# Nanobody mutations at the helical face of a SixA phosphatase

Target, a Microbacterium SixA phosphatase family protein: MIRLTIARHAKSDWSDGALSDHDRPLNRRGERDAPLMAARLTEADVHPAVLLSSTAVRALTTARVFGDALGLPVDARQDLYGASADELLSAATSSGADDVMIVAHDPGMTDLAGRLSRGRIDRMPTCAIATFAWETDDWTLVDAIEPASWDHLTPR

Starting nanobody: QVQLVESGGGLVQAGGSLRLSCAASGFTISKALVHWYRQAPGKEREWVAAIIPKTGSTHYADSVKGRFTISRDNAKNTVYLQMNSLKPEDTAVYYCNVIRFLSPTEYEEYWGQGTQVTVSA

Predicted starting complex, target first:
Amino acid sequence: MIRLTIARHAKSDWSDGALSDHDRPLNRRGERDAPLMAARLTEADVHPAVLLSSTAVRALTTARVFGDALGLPVDARQDLYGASADELLSAATSSGADDVMIVAHDPGMTDLAGRLSRGRIDRMPTCAIATFAWETDDWTLVDAIEPASWDHLTPR
Amino acid sequence: QVQLVESGGGLVQAGGSLRLSCAASGFTISKALVHWYRQAPGKEREWVAAIIPKTGSTHYADSVKGRFTISRDNAKNTVYLQMNSLKPEDTAVYYCNVIRFLSPTEYEEYWGQGTQVTVSA
Repeated sequence: MIRLTIARHAKSDWSDGALSDHDRPLNRRGERDAPLMAARLTEADVHPAVLLSSTAVRALTTARVFGDALGLPVDARQDLYGASADELLSAATSSGADDVMIVAHDPGMTDLAGRLSRGRIDRMPTCAIATFAWETDDWTLVDAIEPASWDHLTPR
Repeated sequence: QVQLVESGGGLVQAGGSLRLSCAASGFTISKALVHWYRQAPGKEREWVAAIIPKTGSTHYADSVKGRFTISRDNAKNTVYLQMNSLKPEDTAVYYCNVIRFLSPTEYEEYWGQGTQVTVSA
């Protein structure tokens, strides 16, 4: 069985115009939402083998909260910064694991969630998590077949 | 009947310490997400710290990292906030907030009454 868990980073702070986009931190809402959603992961028994994250500060901060809750190190990847839906799926496929979690950005996250859910997921708001499971061991099939199950959790 | 009773607030000089308690009844605290929030006069309520159910993973706002420690005593059904190296800007009413999960998709939220912390210069 293959599982993919995708999460959009928690809400970022736009107040410091001197910071690059890559370096923007979480705002107060994002700091609250990340532990809430980490608790929901553990309540849902989500146990990935690998946790990948964009290098952006907002994504990495979110992923570290998830990693601490799940007992996993975060594998920070620059190629996940601004990644498209195809690039996100490719990172999961090439990870070497059958149960993968990725923390990254829109529009790629919303696009991928919509695609894998066959249009059932309309949007990935900040800190949303979508989990998909397929009855196969072959990553090349996940885009072609409907998942056996999926979940969508949002902070609201 | 769910109840949360906060205690341990008070007046302390800058550099001092206090330990806040949030004692729960009517449910098992180790199965809940527990937050501490604070609200200073004229300001919005601010998230301070969290302890994750079951695993006990802890998380902190940047403003309190290294000074505050959240912990849980399952035998007493109580969550604590140890506050060290207190500063005047830590002056606030501190609230315990509990998220009690009914399922992965459904939860109930409870707030304590608040306890005042005042840090004098």

The site was a largely helical surface, with a nonpolar patch (target Pro35, Leu36 and Ala39) flanked by charged residues (Glu31, Arg32, Arg40, Glu43 and Asp68). Nanobody Leu33, Trp47, Ile52 and His59 covered the patch, while Phe101 and Pro104 of CDR3 lay against the target around Arg40 and Glu43. Nanobody numbering is sequential.

All structures and outcomes here were computed, and no affinity was measured. Each variant was built from, and compared with, the best design so far, called the parent.

## CDR1 and neighbouring loops

Leu33Tyr + Ser57Asn came out far behind in the prediction. In the parent, Leu33 contacted target Leu36 and Ala39, and Ser57 touched target Asp68. The variant could not be docked reliably. Tyrosine may have been too bulky for the patch, but the two mutations were not separated.

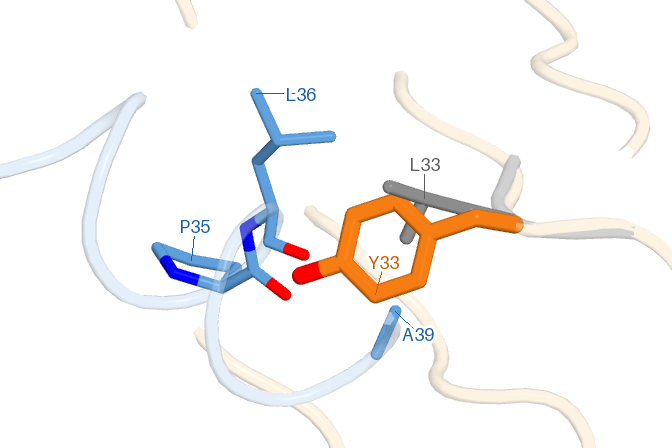
Leu33Tyr overlaid on the parent's pose near target Pro35, Leu36 and Ala39, with the old side chain gray, the new one orange and target residues blue. These views use one predicted model apiece and draw its polar contacts as dashes; some don't hold up in repeat predictions, and the text doesn't count them.

Leu33Ile alone was predicted to bind worse. Isoleucine keeps leucine's size and nonpolar character but branches closer to the backbone. Its position against target Leu36 and Ala39 was too uncertain for contacts to explain the loss.

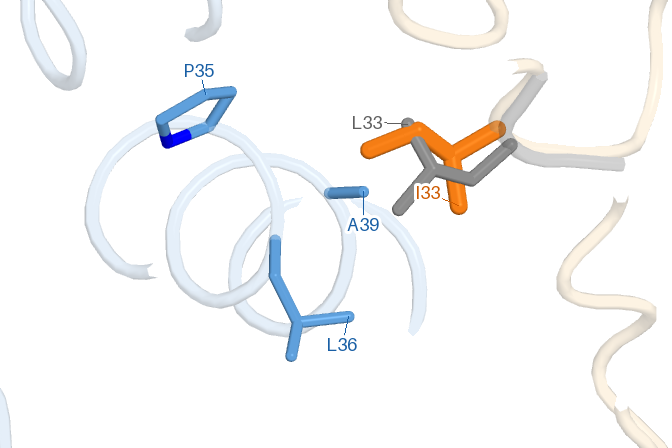
Leu33Ile beside target Pro35, Leu36 and Ala39.

Lys31Arg + Thr105Ser came out ahead in the prediction and became the parent. Neither residue at position 31 held a consistent target contact, and serine, like threonine, only grazed target Arg40 and Leu153. The contacts did not account for the gain.

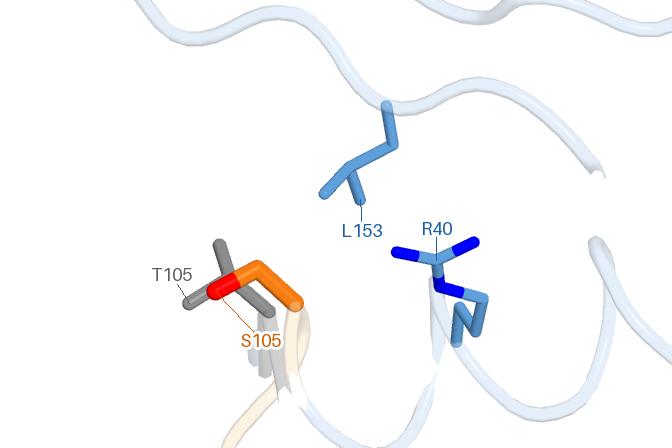
Thr105Ser near target Arg40 and Leu153.

## CDR2 and the nonpolar patch

Pro53Ile was predicted to bind about as well as the parent and was not kept. Proline's contact with target Ala39 disappeared, and nanobody Ile52 shifted from target Pro35 to Ala38. Nanobody Arg31 replaced Lys54 as the salt-bridge partner of target Glu43, so gains and losses may have cancelled.

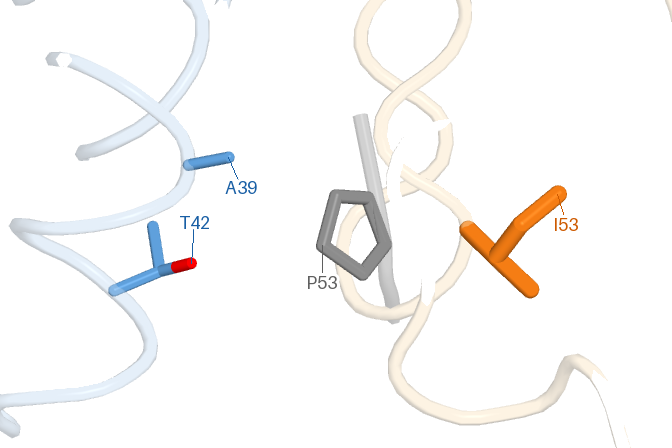
Pro53Ile near target Ala39 and Thr42.

Thr55Tyr + Ser57Gly fell behind in the prediction. Tyrosine rested on target Ala69, which threonine had only brushed, but glycine gave up most of serine's contact with target Asp68. Nanobody Trp47 and His59 also left target Pro35. These losses plausibly outweighed the additions, which included a hydrogen bond from nanobody Tyr37 to target Arg32.

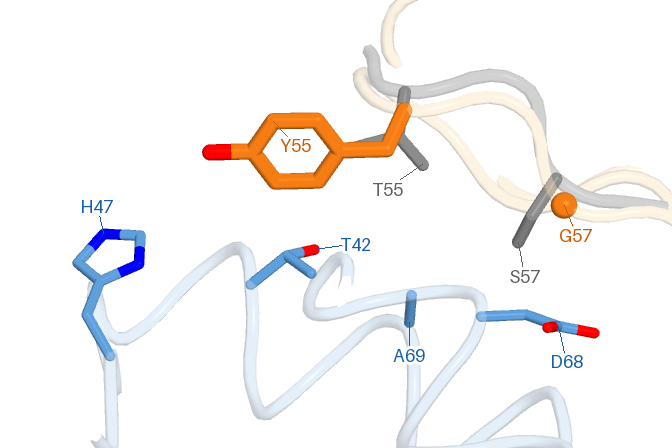
Thr55Tyr + Ser57Gly with target Thr42, His47, Asp68 and Ala69.

Leu33Pro + Ile52Ser was predicted to bind far worse, and no dependable binding geometry emerged. The original side chains together covered target Pro35, Leu36 and Ala39. A backbone-constraining proline and a small polar serine probably covered this patch poorly.

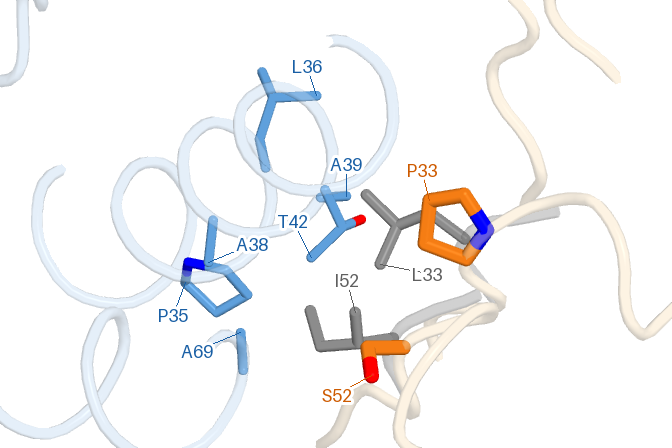
Leu33Pro + Ile52Ser overlaid on the parent's pose near target Pro35, Leu36, Ala38 and Ala39.

## CDR3 and the flanks of the site

His59Gly + Phe101Lys also came out far behind in the prediction, with its placement unresolved. His59 had contacted target Pro35, Val65 and Asp68, while Phe101 had spanned target Ala39, Arg40 and Glu43. Glycine removed one ring, and lysine replaced the other with a positive charge near Arg40. Either could have been costly.

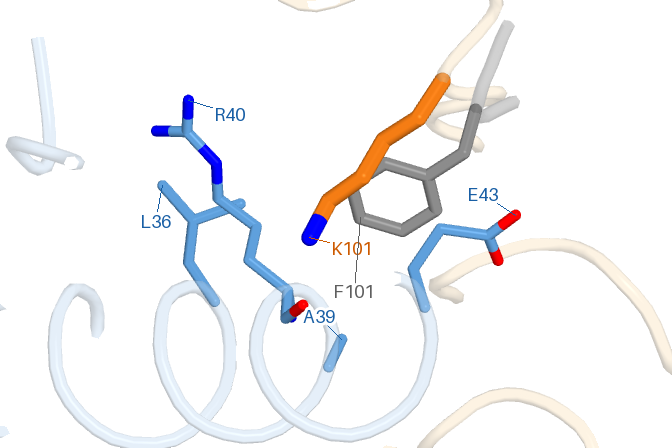
Phe101Lys overlaid on the parent's pose near target Leu36, Ala39, Arg40 and Glu43.

For Leu33Tyr + Lys54Asn + Pro104Asp + Tyr107Pro, predicted binding was far worse, and the model found no reliable arrangement. Besides enlarging position 33, the variant removed the charge that paired Lys54 with target Glu43. It also put an acid where Pro104 had rested on that same glutamate, inviting repulsion. Tyr107 had made only marginal contacts. No single cause could be isolated.

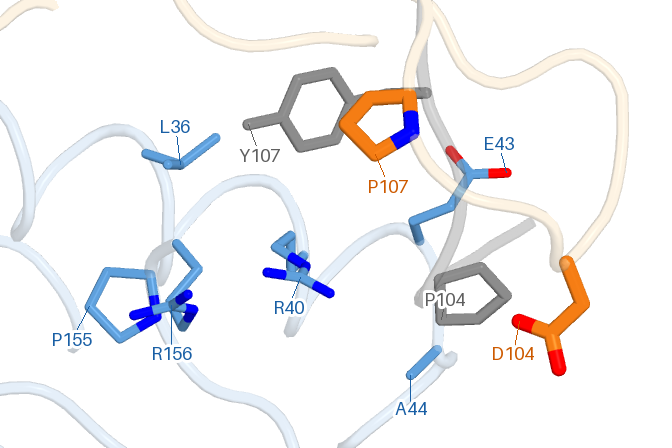
Pro104Asp + Tyr107Pro overlaid on the parent's pose near target Arg40, Glu43, Ala44 and Arg156.

Pro53Ile + Thr55Val + Tyr107Trp + Glu108Tyr came out far ahead in the prediction and became the parent. Valine, a nonpolar counterpart of threonine, settled against target Thr42 and Ala69. Tryptophan lay against target Arg40, whose flat, charged end suits an aromatic partner. Ile53 and Tyr108 made no lasting target contacts.

Nanobody Arg31 again took over the salt bridge to target Glu43, and Lys54 hydrogen-bonded to the backbone of target Thr42. Because Pro53Ile alone had been neutral, the gain probably required at least one of the other mutations.

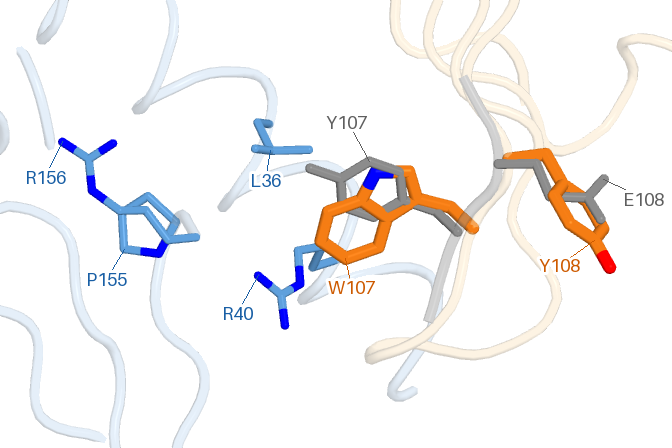
Tyr107Trp + Glu108Tyr with target Leu36, Arg40, Pro155 and Arg156.

Val55Thr + Pro104Ile + Ser105Thr + Trp107Glu was predicted to bind far worse. Both threonines made little or no target contact. Ile104 kept target Ala44 but lost proline's contact with Glu43 and its backbone hydrogen bond to Arg40. Glu107 formed a salt bridge with target Arg40, which apparently could not offset the lost packing.

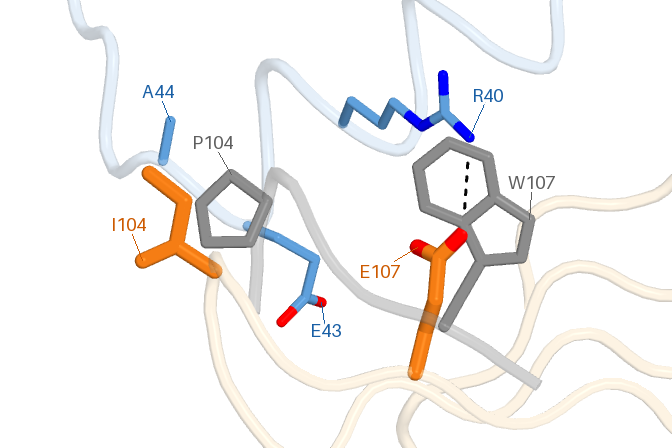
Pro104Ile + Trp107Glu with target Arg40, Glu43 and Ala44.

Arg31Gln + Ile52Met + His59Ile + Ser105Gln finished far behind in the prediction. Met52 added target Ala69 to its contacts, Ile59 retained target Pro35 and Val65, and Gln105 reached target Leu153. However, neutral Gln31 could not form the salt bridge to target Glu43, and nanobody Lys54 lost its links to target Thr42 and Asp45. These polar losses offered the likeliest explanation.

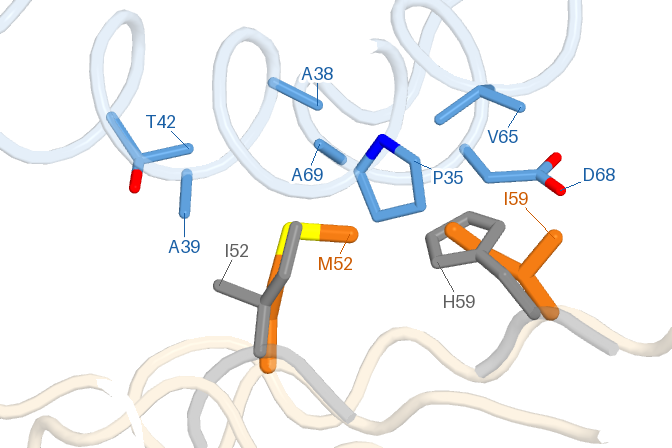
Ile52Met + His59Ile with target Pro35, Ala38, Ala39, Val65 and Ala69.

## Position 33 and the surroundings of target Arg40

Leu33Ile, now made in the updated parent, was predicted to bind better and was carried forward. Isoleucine kept leucine's contacts with target Leu36 and Ala39 and added Pro35. The same mutation had come out behind in the starting design, so its effect depended on the rest of the nanobody. One possibility is that it covered surface vacated when nanobody Ile52 moved off Pro35.

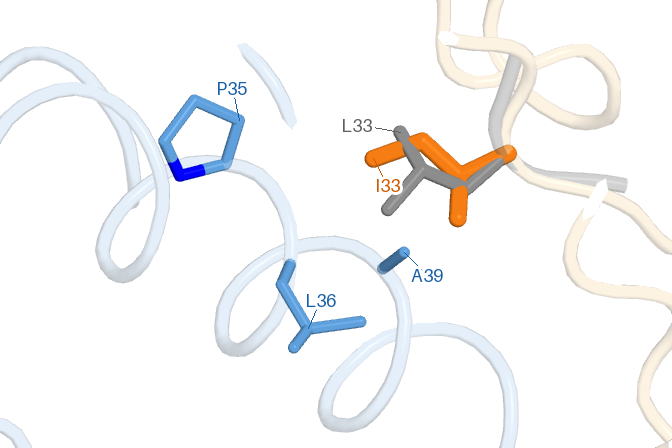
Leu33Ile against target Pro35, Leu36 and Ala39.

Ser105Met came out level in the prediction, and serine was retained. The longer, nonpolar methionine packed against target Leu153, which serine had only skimmed. This peripheral contact seemed to add little.

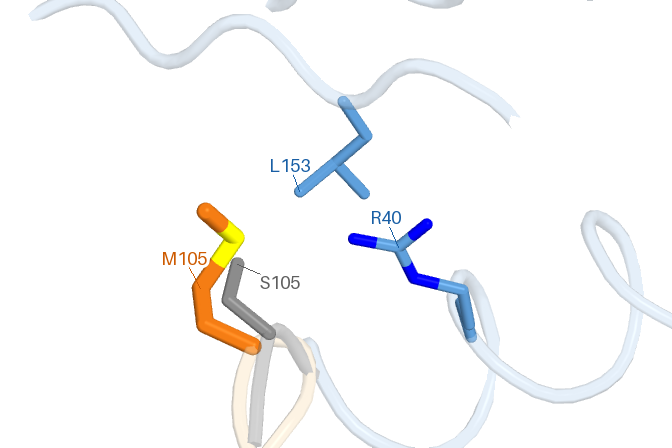
Ser105Met near target Arg40 and Leu153.

Phe101Ile + Ser103Asn was predicted to bind far worse. Isoleucine still touched target Ala39 and Glu43 but no longer reached Arg40, and asparagine lost serine's faint contact with Glu43. Nanobody Ile33 also left target Ala39, and the salt bridge from Lys54 to target Asp45 broke. Losing the broad ring may have unsettled the interface, although Asn103 could have contributed.

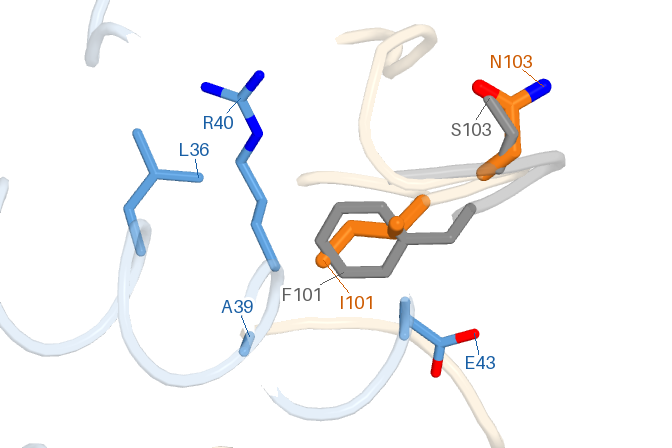
Phe101Ile + Ser103Asn with target Leu36, Ala39, Arg40 and Glu43.

Pro104Ile + Trp107Phe came out far behind in the prediction. Ile104 kept the backbone hydrogen bond to target Arg40 and the contact with Ala44, trading Glu43 for Asp151 and Leu153. The smaller Phe107 lost tryptophan's hold on Arg40. Reduced cover of the arginine, loss of proline's rigidity, or both may have been responsible.

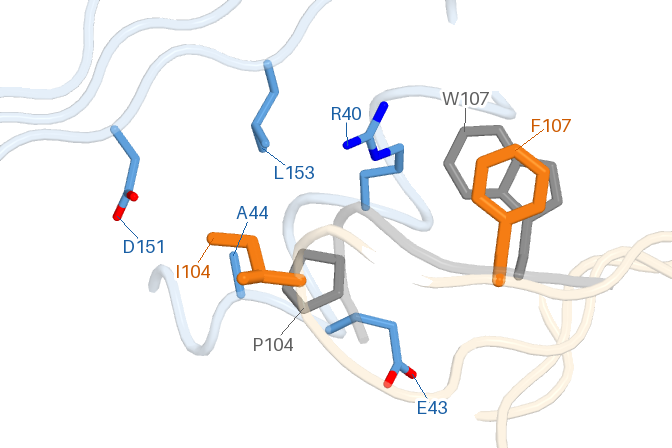
Pro104Ile + Trp107Phe with target Arg40, Glu43, Ala44, Asp151 and Leu153.

With Arg31Asp + Val55Ala + Phe101Ile + Ser105Leu, predicted binding was far worse. Asp31 replaced the salt bridge to target Glu43 with a likely repulsion, although nanobody Lys54 returned to that glutamate. Ala55 lost target Thr42, Ile101 again missed target Arg40, and Leu105 remained marginal. Charge reversal and smaller side chains may both have contributed.

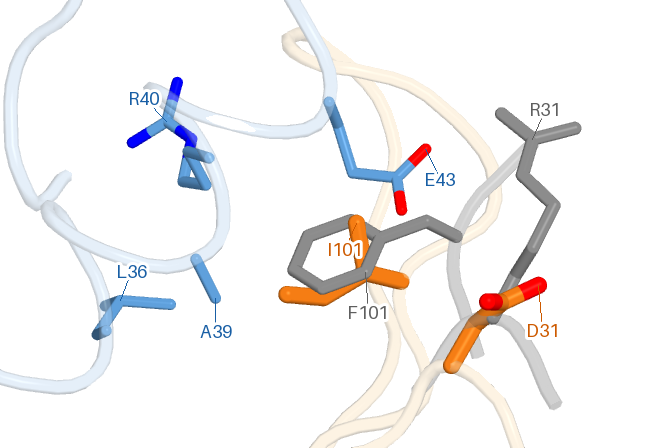
Phe101Ile + Arg31Asp with target Leu36, Ala39, Arg40 and Glu43.

## The interface as a whole

The best design carried Lys31Arg, Leu33Ile, Pro53Ile, Thr55Val, Thr105Ser, Tyr107Trp and Glu108Tyr. It was predicted to bind far better than the starting nanobody, and its interface was modelled with confidence.

Final nanobody: QVQLVESGGGLVQAGGSLRLSCAASGFTISRAIVHWYRQAPGKEREWVAAIIIKVGSTHYADSVKGRFTISRDNAKNTVYLQMNSLKPEDTAVYYCNVIRFLSPSEWYEYWGQGTQVTVSA

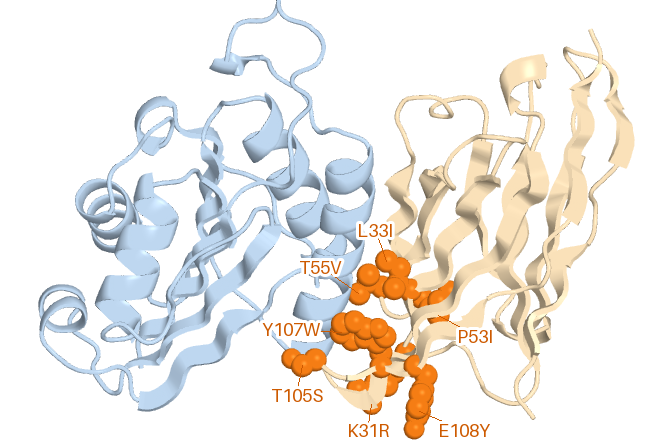
The final complex, with the target pale blue, the nanobody pale orange and side chains that differ from the start as orange spheres.

The predictions favored medium-sized aliphatic residues over the target's nonpolar surface: nanobody Ile33 on Pro35, Leu36 and Ala39, Ile52 on Ala38 and Ala39, and Val55 on Thr42 and Ala69. Isoleucine was preferred at position 33 only after other mutations were in place. Nanobody Trp47 and His59 completed the cover of target Pro35.

Around target Arg40, the predictions favored large aromatic rings at nanobody positions 101 and 107, with proline at 104. They also favored positive side chains along the acidic edge, where nanobody Arg31 paired with target Glu43 and Lys54 with target Asp45. Extra bulk at position 105 brought no predicted benefit.

The modelled outcomes argued against tyrosine or proline at nanobody position 33, glycine at 57 or 59, acids facing target Glu43, and replacement of Phe101, Pro104 or Trp107. These changes were tested only in combinations, so the evidence against each one is indirect.